# Minibinder against an SRPBCC domain-containing protein

The target was an SRPBCC domain-containing protein from Klugiella sp. YN-L-19, and the sequence used may be a single domain of it. SRPBCC proteins are known for a fold that encloses a deep, largely hydrophobic cavity.

Target sequence: MTVTAFDKDVDSLTLTFVVELPIGMERAWQFWADPRTLERWWGPPSWPATVTQHDFVPGGSTRYFMTGPDGDTSHGWWTITELEPPRLLAFEDGFSDVDGTPIAEMPTTRARVTFEPLEAGTRMTIASTCASREQFDQLIHMGVEEGMTQALSQLDALIDEEVAREE

The binder was an 82-residue minibinder built mainly from helices.

Starting design: DEEEAEEELEEMIEFLEKLAEKRMKRYARRRRRRGEDVEDDEKEVKELVQELVKELRAASEQGQGVSDVFFKAIVAIRNAYQ

This is the structural model for those sequences.
Amino acid sequence: MTVTAFDKDVDSLTLTFVVELPIGMERAWQFWADPRTLERWWGPPSWPATVTQHDFVPGGSTRYFMTGPDGDTSHGWWTITELEPPRLLAFEDGFSDVDGTPIAEMPTTRARVTFEPLEAGTRMTIASTCASREQFDQLIHMGVEEGMTQALSQLDALIDEEVAREE
Amino acid sequence: DEEEAEEELEEMIEFLEKLAEKRMKRYARRRRRRGEDVEDDEKEVKELVQELVKELRAASEQGQGVSDVFFKAIVAIRNAYQ
């Protein structure tokens, strides 16, 4: 995989990653749809994810946690808002307490993930929009750019497995 | 630049202080409904936040690991009063 663009748009409060994958859209879709696949890349290598719930339908809930090197955990939630397989996934994304209760003080985003066919693969675009400048700055300060870049780098192993299976 | 980095540091410190304050208020309300005192807990949170802010300032002065230290500070505050 190759990250071909990253954009921080202060005016729209949106962080955008454009990624080119050497696999078809239906295979790329499974990186998000299959919870056992999602957890292999969603958390960066230093904070691996464990997905405990993934009701992958409109209105469905996702629950996960990331475990740091000292054993501390950070818990997250999604609410799926739109699915048009294999072209579009939209969800709200935030932080939670251990019991899954959203933490009001922490930032939330509205994510849109789109997939477009290329001659030899798929263009995946991940756009995450914050409700306020304060939340946008908080995500940047927490290192979301670095964390997402590291998370996306883990897709290479998943892609290698897909290529080997097809051969 | 130095001016931008200082402004960002102040925003991060303000966030940690507000997070700790809001979580302590929620925790205190739960304890007082049960007739319990929270004075020792409030002191402990202030000391925790002071230590986390010191670590963040040091990372900022060295120009490395600031985002990682900030995220870990957030996690520490959240875990203190779940």
């Amino acid at each position: 995989m190759t990250v071909t663009a990253f954009d921080k748009d202060v005016d729209s409060l949106t962080l955008t990653f454009v990624v080119e994958l050497p696999i078809g859209m239906e295979r790329a879709w499974q990186f998000w749809a299959d919870p056992r696949t999602l957890e292999r890349w969603w958390g960066p290598p230093s904070w691996p994810a464990t997905v405990t719930q993934h009701d992958f339908v409109p209105g469905g809930s996702t629950r996960y946690f990331m475990t740091g090197p000292d054993g501390d955990t950070s818990h997250g939630w999604w609410t799926i808002t739109e699915l048009e397989p294999p072209r579009l996934l939209a969800f709200e994304d935030g932080f939670s307490d251990v019991d899954g209760t959203p933490i009001a003080e922490m930032p939330t985003t509205r994510a849109r993930v789109t997939f477009e066919p290329l001659e030899a693969g798929t263009r995946m675009t991940i756009a995450s929009t914050c409700a306020s400048r304060e939340q946008f700055d908080q995500l940047i300060h927490m290192g979301v750019e670095e964390g997402m870049t590291q998370a996306l780098s883990q897709l290479d192993a998943l892609i290698d497995e897909e290529v080997a299976r097809e051969e | 630049d130095e001016e931008e980095a200082e402004e960002e540091l102040e925003e991060m410190i303000e966030f940690l202080e507000k997070l700790a304050e809001k979580r302590m208020k929620r925790y205190a309300r739960r304890r007082r409904r049960r007739g319990e005192d929270v004075e020792d807990d409030e002191k402990e949170v202030k000391e925790l936040v002071q230590e986390l802010v010191k670590e963040l300032r040091a990372a900022s002065e060295q120009g490395q690991g600031v985002s990682d230290v900030f995220f870990k500070a957030i996690v520490a505050i959240r875990n203190a009063y779940q």

No laboratory measurements entered this work: the structures and the binding outcomes were all computed.

## The starting design and how it sat

Two binder helices did most of the touching. On helix 1, Glu8 and Met12 lay against His141 of the target, Phe15 against Met106 and Gln138, and Leu19 and Lys22 against Glu105. Arg23 formed a salt bridge with Asp97, while Glu11 sat near Asp137, a residue of the same charge.

On helix 3, the Ser67 side chain hydrogen-bonded to the backbone of His141. Phe70 met His141 and Met142, Phe71 met Trp47 and Met142, and Ile74 met Met106 and Met142. Further along, Val75 touched Asp72, Arg78 touched Ile103, and Gln82, in the loop after the helix, reached Val98.

The target therefore offered an oily centre (Trp47, Met106, Met142) with acidic residues around it (Asp72, Asp97, Glu105, Asp137). Each step below changed the best design so far, and a change was carried forward only if it ranked better.

## Lys22Leu and Lys72Thr

This step made two substitutions. Lys22, on helix 1, lay along Glu105 of the target; Lys72, on helix 3, made only marginal contact with Trp47.

The pair ranked worse, and the starting design was kept. Leu22 still touched Glu105, Thr72 had no lasting contact with the target, and binder Phe71 picked up Phe95. A likely reason is charge: leucine can sit beside a glutamate but cannot attract it as lysine does. The two substitutions were not tested apart.

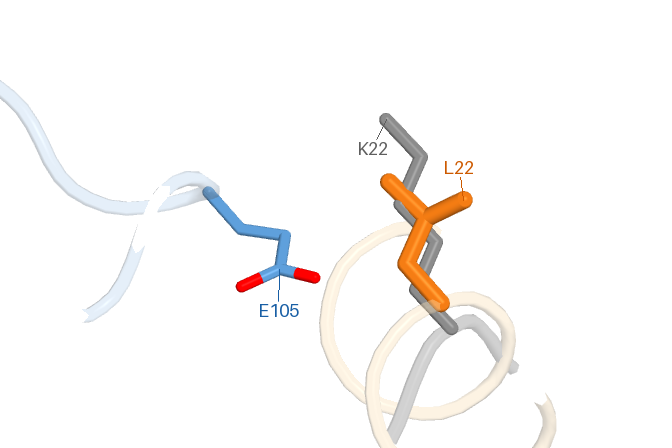
Close-up of Lys22Leu beside target residue Glu105, with the old side chain in gray, the new one in orange and the target in blue. Dashes in these pictures mark polar contacts in a single prediction; the text goes by what most predictions agree on, which may be fewer bonds.

## Glu11Gly

Glu11, on helix 1, sat close to Asp137 of the target, two negative charges near each other. The substitution to glycine removed the binder's side chain altogether.

It was predicted to impair binding, so it was dropped. The model did not place the new interface with confidence, so no new contacts can be described. Losing a like charge might have been expected to help; perhaps glycine, which loosens helices, cost more than the repulsion did.

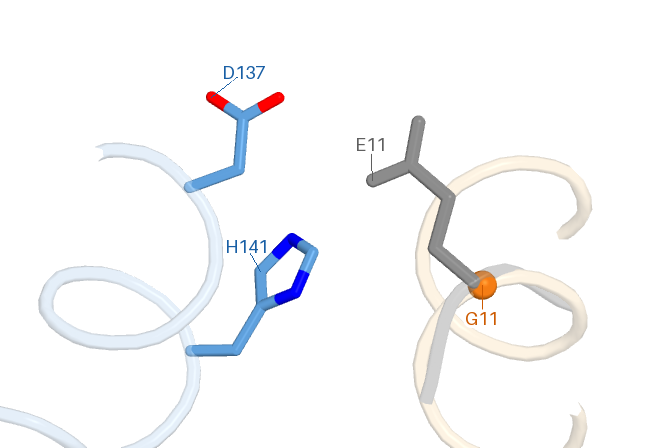
Close-up of Glu11Gly, with target residues Asp137 and His141.

## Val66Thr

Val66 is on helix 3, next to Ser67, but had no steady contact with the target itself. The substitution to threonine kept a similar size and added a hydroxyl group.

The variant ranked worse than the best design so far, which stayed unchanged. Thr66 had no steady target contact either, so the contacts do not explain the result.

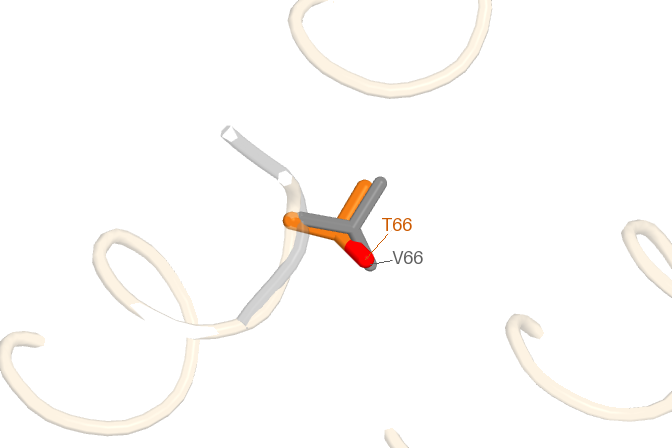
Close-up of Val66Thr, where no target residue is close enough to be drawn.

## Glu8Asp and Ile74Leu

Two substitutions were made together. Glu8, on helix 1, rested against His141 of the target, and Ile74, on helix 3, filled space between Met106 and Met142.

Predicted affinity fell sharply, and neither change was kept. The modelled pose was too uncertain to read contacts from. Aspartate keeps the charge but is shorter, and leucine has the same size as isoleucine but a different shape, so either could have disturbed the fit; the pair does not show which mattered.

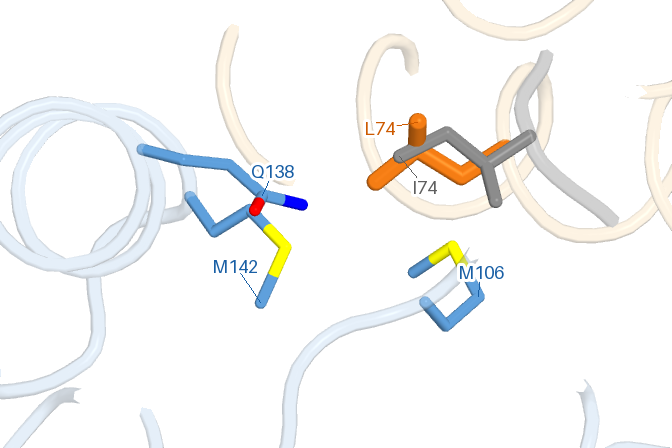
Close-up of Ile74Leu, with target residues Met106, Gln138 and Met142.

## Ile74Val

Here Ile74 was changed alone, to valine. In the best design so far it touched both Met106 and Met142 of the target.

The predicted effect was negative, and isoleucine stayed. Val74 kept Met106 but lost Met142. Elsewhere, Val75 lost its contact with Asp72, while Phe71 gained one with Phe95. Valine is smaller, so it probably filled the space between the two methionines less well.

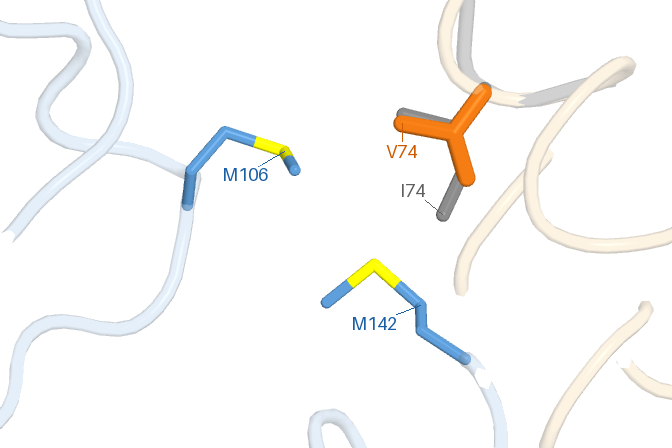
Close-up of Ile74Val, with target residues Met106 and Met142.

## Arg23His and Ser67Leu

This step paired a helix 1 substitution with one on helix 3. Arg23 held a salt bridge with Asp97 of the target, and the side chain of Ser67 hydrogen-bonded to the backbone of His141.

The double variant ranked far worse and was discarded. Its placement on the target could not be trusted, so the fate of each contact is unknown. Leucine's side chain cannot form a hydrogen bond, which may have been part of the cost, but the step does not separate the two changes.

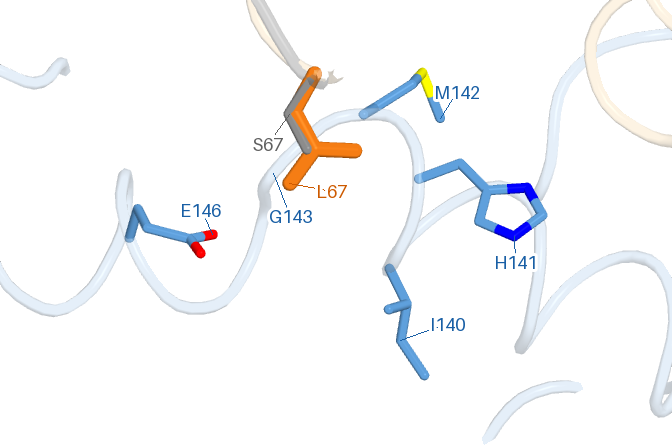
Close-up of Ser67Leu laid onto the earlier design's pose, with target residues Ile140, His141, Met142, Gly143 and Glu146.

## Glu11Leu and Arg23Lys

Both substitutions were on helix 1. Glu11 lay near the like-charged Asp137, and Arg23 was in its salt bridge with Asp97.

Together they were predicted to destabilize the complex strongly, and the best design so far remained in place. No reliable interface was modelled. Leu11 removed the like charge and Lys23 preserved the positive one, so simple charge counting does not account for the size of the loss.

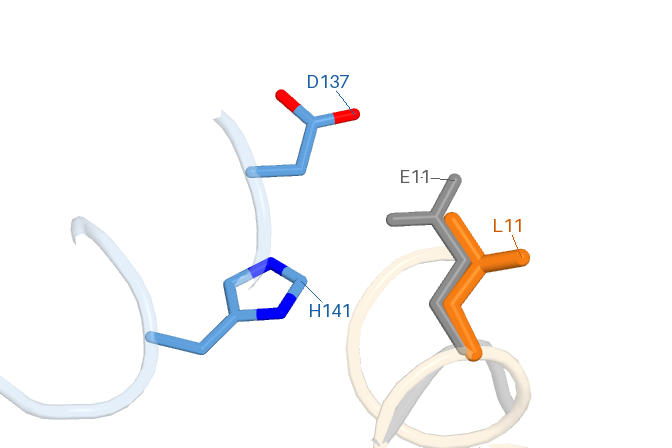
Close-up of Glu11Leu laid onto the earlier design's pose, with target residues Asp137 and His141.

## Glu21Arg and Arg23His

Glu21, on helix 1, had no steady contact with the target. Its neighbour Arg23 still formed the salt bridge with Asp97. The two were replaced by arginine and histidine.

This pair ranked better and became the best design so far. Neither Arg21 nor His23 touched the target steadily, so the salt bridge from position 23 was gone. On helix 3, the side chain of Asn79 gained a hydrogen bond to the backbone of Thr73. That bond may have contributed, but the contacts do not fully explain the gain, and it cannot be divided between the two substitutions.

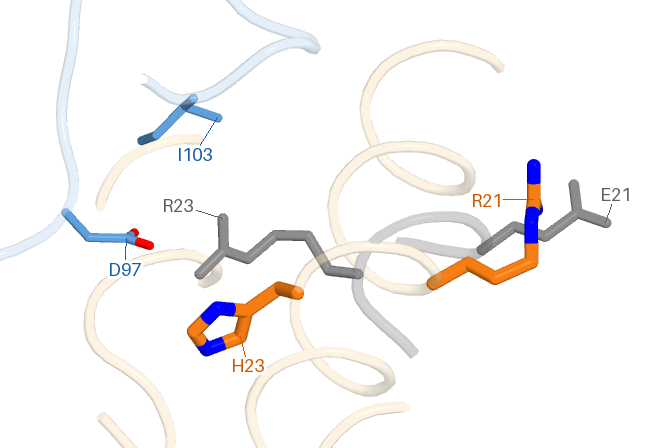
Close-up of Arg23His and Glu21Arg, with target residues Asp97 and Ile103.

## Glu8His and Gln82Leu

Glu8 lay against His141 of the target, near one end of the interface. Gln82, the binder's last residue, only grazed Val98 near the other. The substitutions put histidine at the first position and leucine at the second.

The variant ranked far worse, and both original residues were retained. The predicted pose was not dependable enough to show new contacts. One possible cause is the loss of Glu8's negative charge beside His141, though the pairing leaves this open.

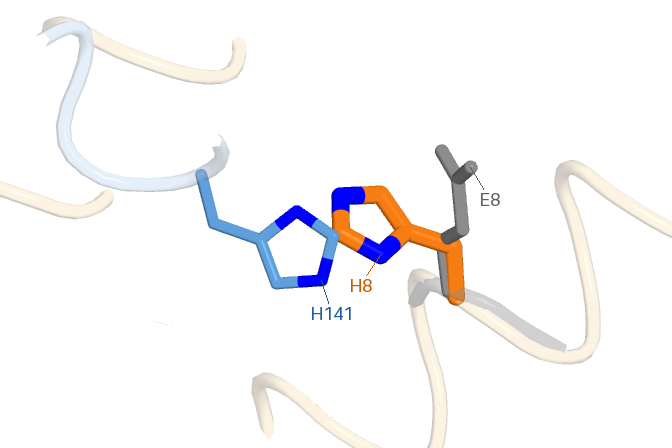
Close-up of Glu8His laid onto the earlier design's pose, with target residue His141.

## Asn79Trp

Asn79, on helix 3, rested against Asp72 of the target, and its side chain hydrogen-bonded to the backbone of Thr73. This single substitution replaced it with tryptophan.

Predicted affinity fell by a large margin, and asparagine was kept. The model gave no firm placement for Trp79. Tryptophan is much bulkier than asparagine, so it probably could not take the same place against the target.

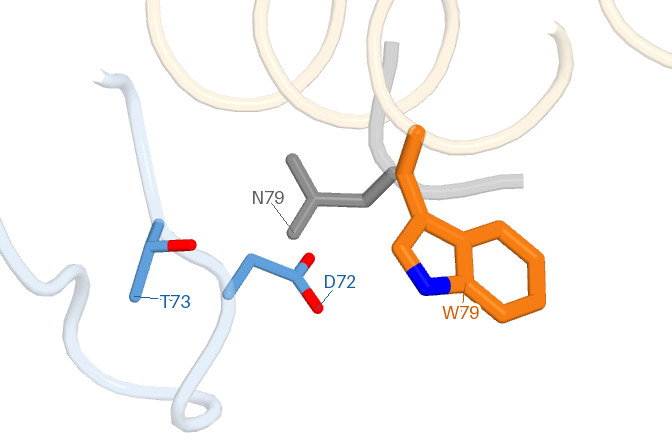
Close-up of Asn79Trp, with target residues Asp72 and Thr73.

## Lys18Asp and Lys22Leu

Two helix 1 lysines were replaced at once. Lys22 lay against Glu105 of the target, and Lys18 was at the edge of contact with the same residue.

The outcome was far worse, so both lysines stayed. The new arrangement was not confidently modelled. Near an acidic residue, the pair removed two positive charges and added a negative one, which is a plausible cause of the loss.

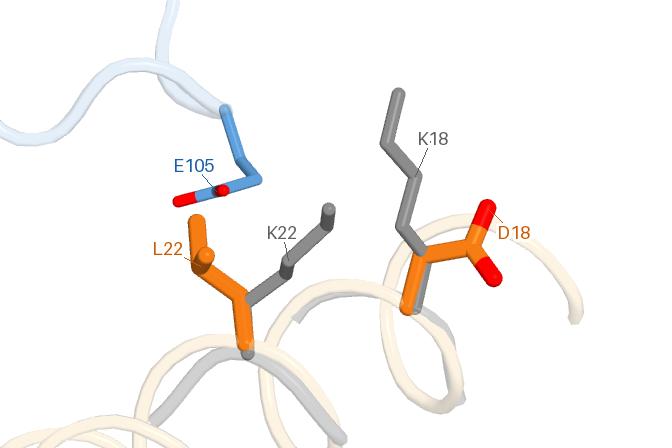
Close-up of Lys22Leu and Lys18Asp laid onto the earlier design's pose, with target residue Glu105.

## Glu8Asp and Phe15Lys

Glu8 touched His141 of the target. Phe15, one of the large aromatic residues on helix 1, met Glu105, Met106 and Gln138. The substitutions shortened the first side chain and turned the second into a charged one.

The pair was predicted to impair binding severely and was not carried forward. Its contacts could not be read with any certainty. Lysine would trade an aromatic surface for a charge beside Met106, a likely penalty, although Glu8Asp may have added to it.

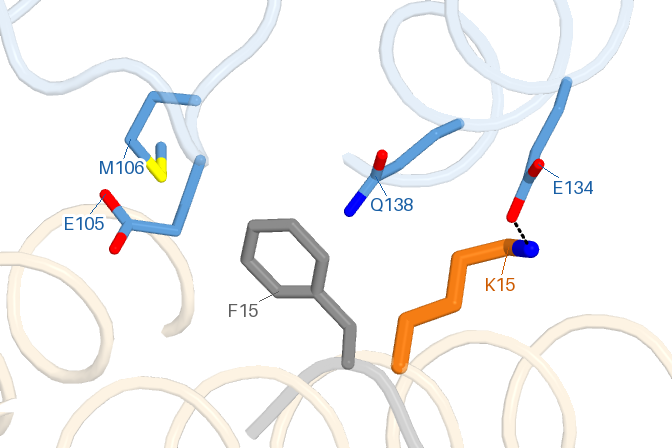
Close-up of Phe15Lys, with target residues Glu105, Met106, Glu134 and Gln138.

## Glu8Thr and Asn79Leu

This step changed both helices. Glu8 lay against His141 of the target, while Asn79 touched Asp72 and hydrogen-bonded through its side chain to the backbone of Thr73.

The double variant ranked far worse, leaving the best design so far as it was. No trustworthy pose came out of the modelling. Leucine's side chain cannot replace the hydrogen bond to Thr73, which may explain part of the drop; the share due to Thr8 is unknown.

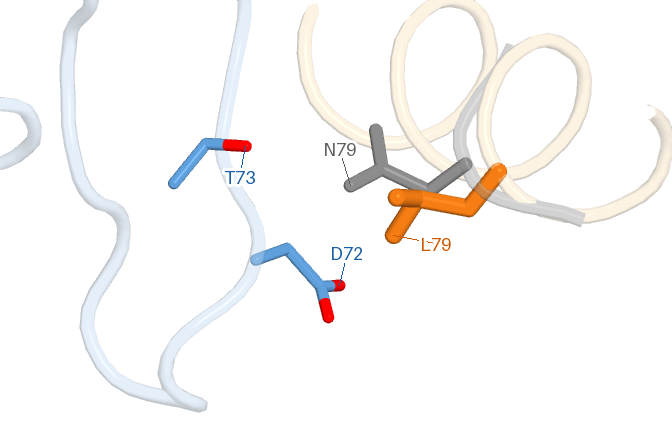
Close-up of Asn79Leu, with target residues Asp72 and Thr73.

## Glu8Ile and Glu11Arg

Both glutamates near the start of helix 1 were replaced. Glu8 was against His141 of the target, and Glu11 was near the like-charged Asp137.

The predicted effect was strongly negative, and the glutamates were restored. The variant's pose was too doubtful to interpret. Arg11 should in principle attract Asp137, so charge at that position does not explain the loss; Ile8, which removed an acid from beside His141, may have weighed more.

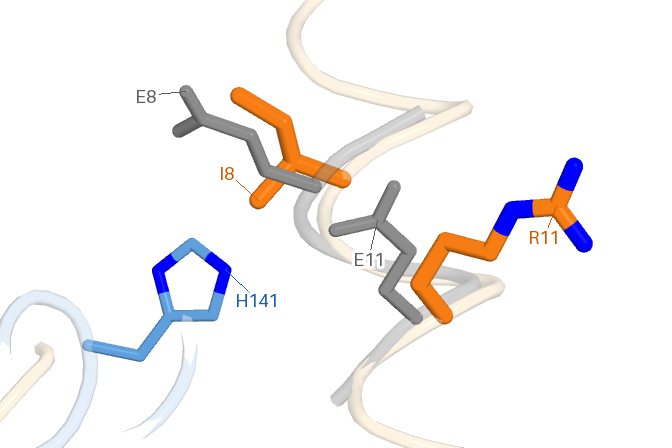
Close-up of Glu8Ile and Glu11Arg laid onto the earlier design's pose, with target residue His141.

## Arg78Leu

In the best design so far, Arg78 on helix 3 formed a salt bridge with Asp97 of the target and also lay against Ile103. The single substitution to leucine gave up the charge.

It ranked better and was carried forward. Leu78 kept the contact with Ile103, and Phe71 gained one with Phe95. Leucine is a natural partner for isoleucine, and that match probably outweighed the lost salt bridge.

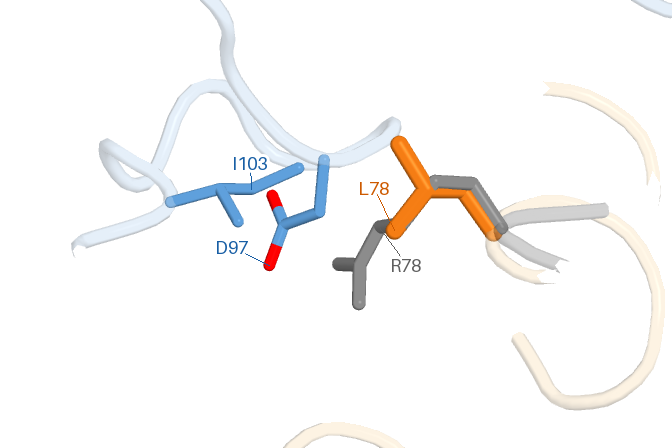
Close-up of Arg78Leu, with target residues Asp97 and Ile103.

## Val45Met and Ala76Lys

Val45, on helix 2, had no steady contact with the target. Ala76, on helix 3, barely reached Asp72. They were replaced by methionine and lysine.

The pair was predicted to improve binding and became the best design so far. Met45 still had no steady target contact, but Lys76 formed salt bridges with Asp70 and Asp72. A positive charge facing two acids is the likelier source of the gain, though Met45 was not tested separately.

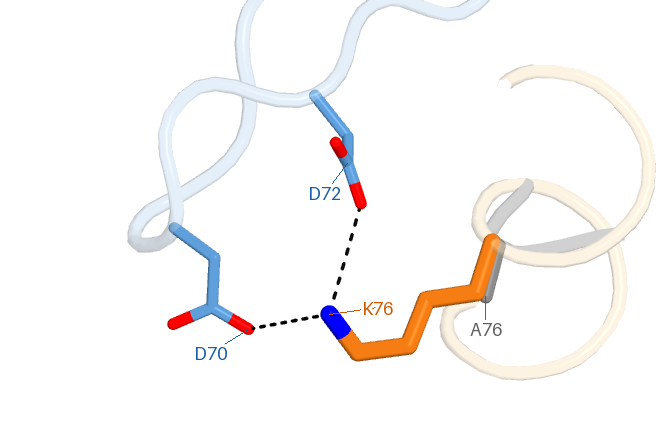
Close-up of Ala76Lys, with target residues Asp70 and Asp72.

## Met12Leu and Val75Asp

Met12, on helix 1, rested against His141 of the target. Val75, on helix 3, lay against Trp47 and Asp72. The substitutions were to leucine and aspartate.

Predicted affinity dropped steeply, and neither change was kept. The interface could not be modelled with confidence. Asp75 would put a negative charge beside Asp72 and a polar group beside Trp47, a probable reason for the loss, with any effect of Leu12 unresolved.

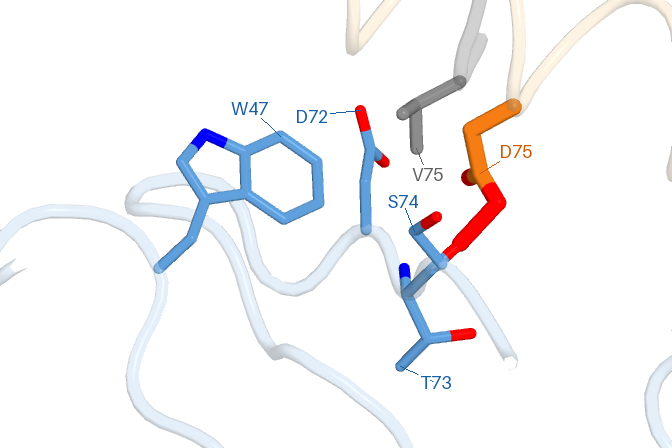
Close-up of Val75Asp, with target residues Trp47, Asp72, Thr73 and Ser74.

## The final design

The overall best was the design that carried Glu21Arg, Arg23His, Arg78Leu, Val45Met and Ala76Lys. It ranked far better than the starting design, and its interface was modelled with confidence.

Final design: DEEEAEEELEEMIEFLEKLARKHMKRYARRRRRRGEDVEDDEKEMKELVQELVKELRAASEQGQGVSDVFFKAIVKILNAYQ

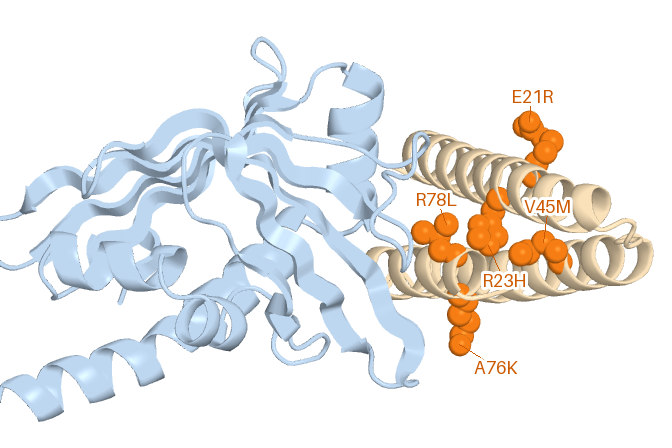
The whole final complex, with the target in pale blue, the binder in pale orange and the side chains that differ from the start shown as orange spheres.

## What this target wants from a binder

The predictions favored an oily core flanked by well-placed charges. In the final model, Phe15, Phe70, Phe71 and Ile74 of the binder covered Met106 and Met142 of the target, and Phe71 also reached Trp47, Met66 and Phe95. These positions want large hydrophobic side chains. Position 74 gave the clearest evidence, since trimming isoleucine to valine alone ranked worse. Charged residues at positions 15 and 75 went with large losses, but always alongside another substitution.

Around that core, the target's acids favored positive partners. Lys22 and Arg26 faced Glu105, and Lys76 faced Asp70 and Asp72. Both steps that removed Lys22 ranked worse, though each changed a second residue too. Not every acid needed a partner: the salt bridges to Asp97 were given up in steps that ranked better, and leucine against Ile103 served position 78 well.

Position 79 favored a compact polar side chain able to hydrogen-bond to the backbone of Thr73; tryptophan alone was far worse there. Ser67 did a similar job at His141, and its only replacement, leucine, failed in a pair.

Glu8 and Glu11 call for caution. Every change at Glu8 ranked far worse, but never alone, and Glu11 was better kept than replaced by glycine despite its closeness to Asp137. What the predictions favored avoiding, then, was shrinking the oily core, placing negative charge near Glu105 or Asp72, and putting bulk at position 79.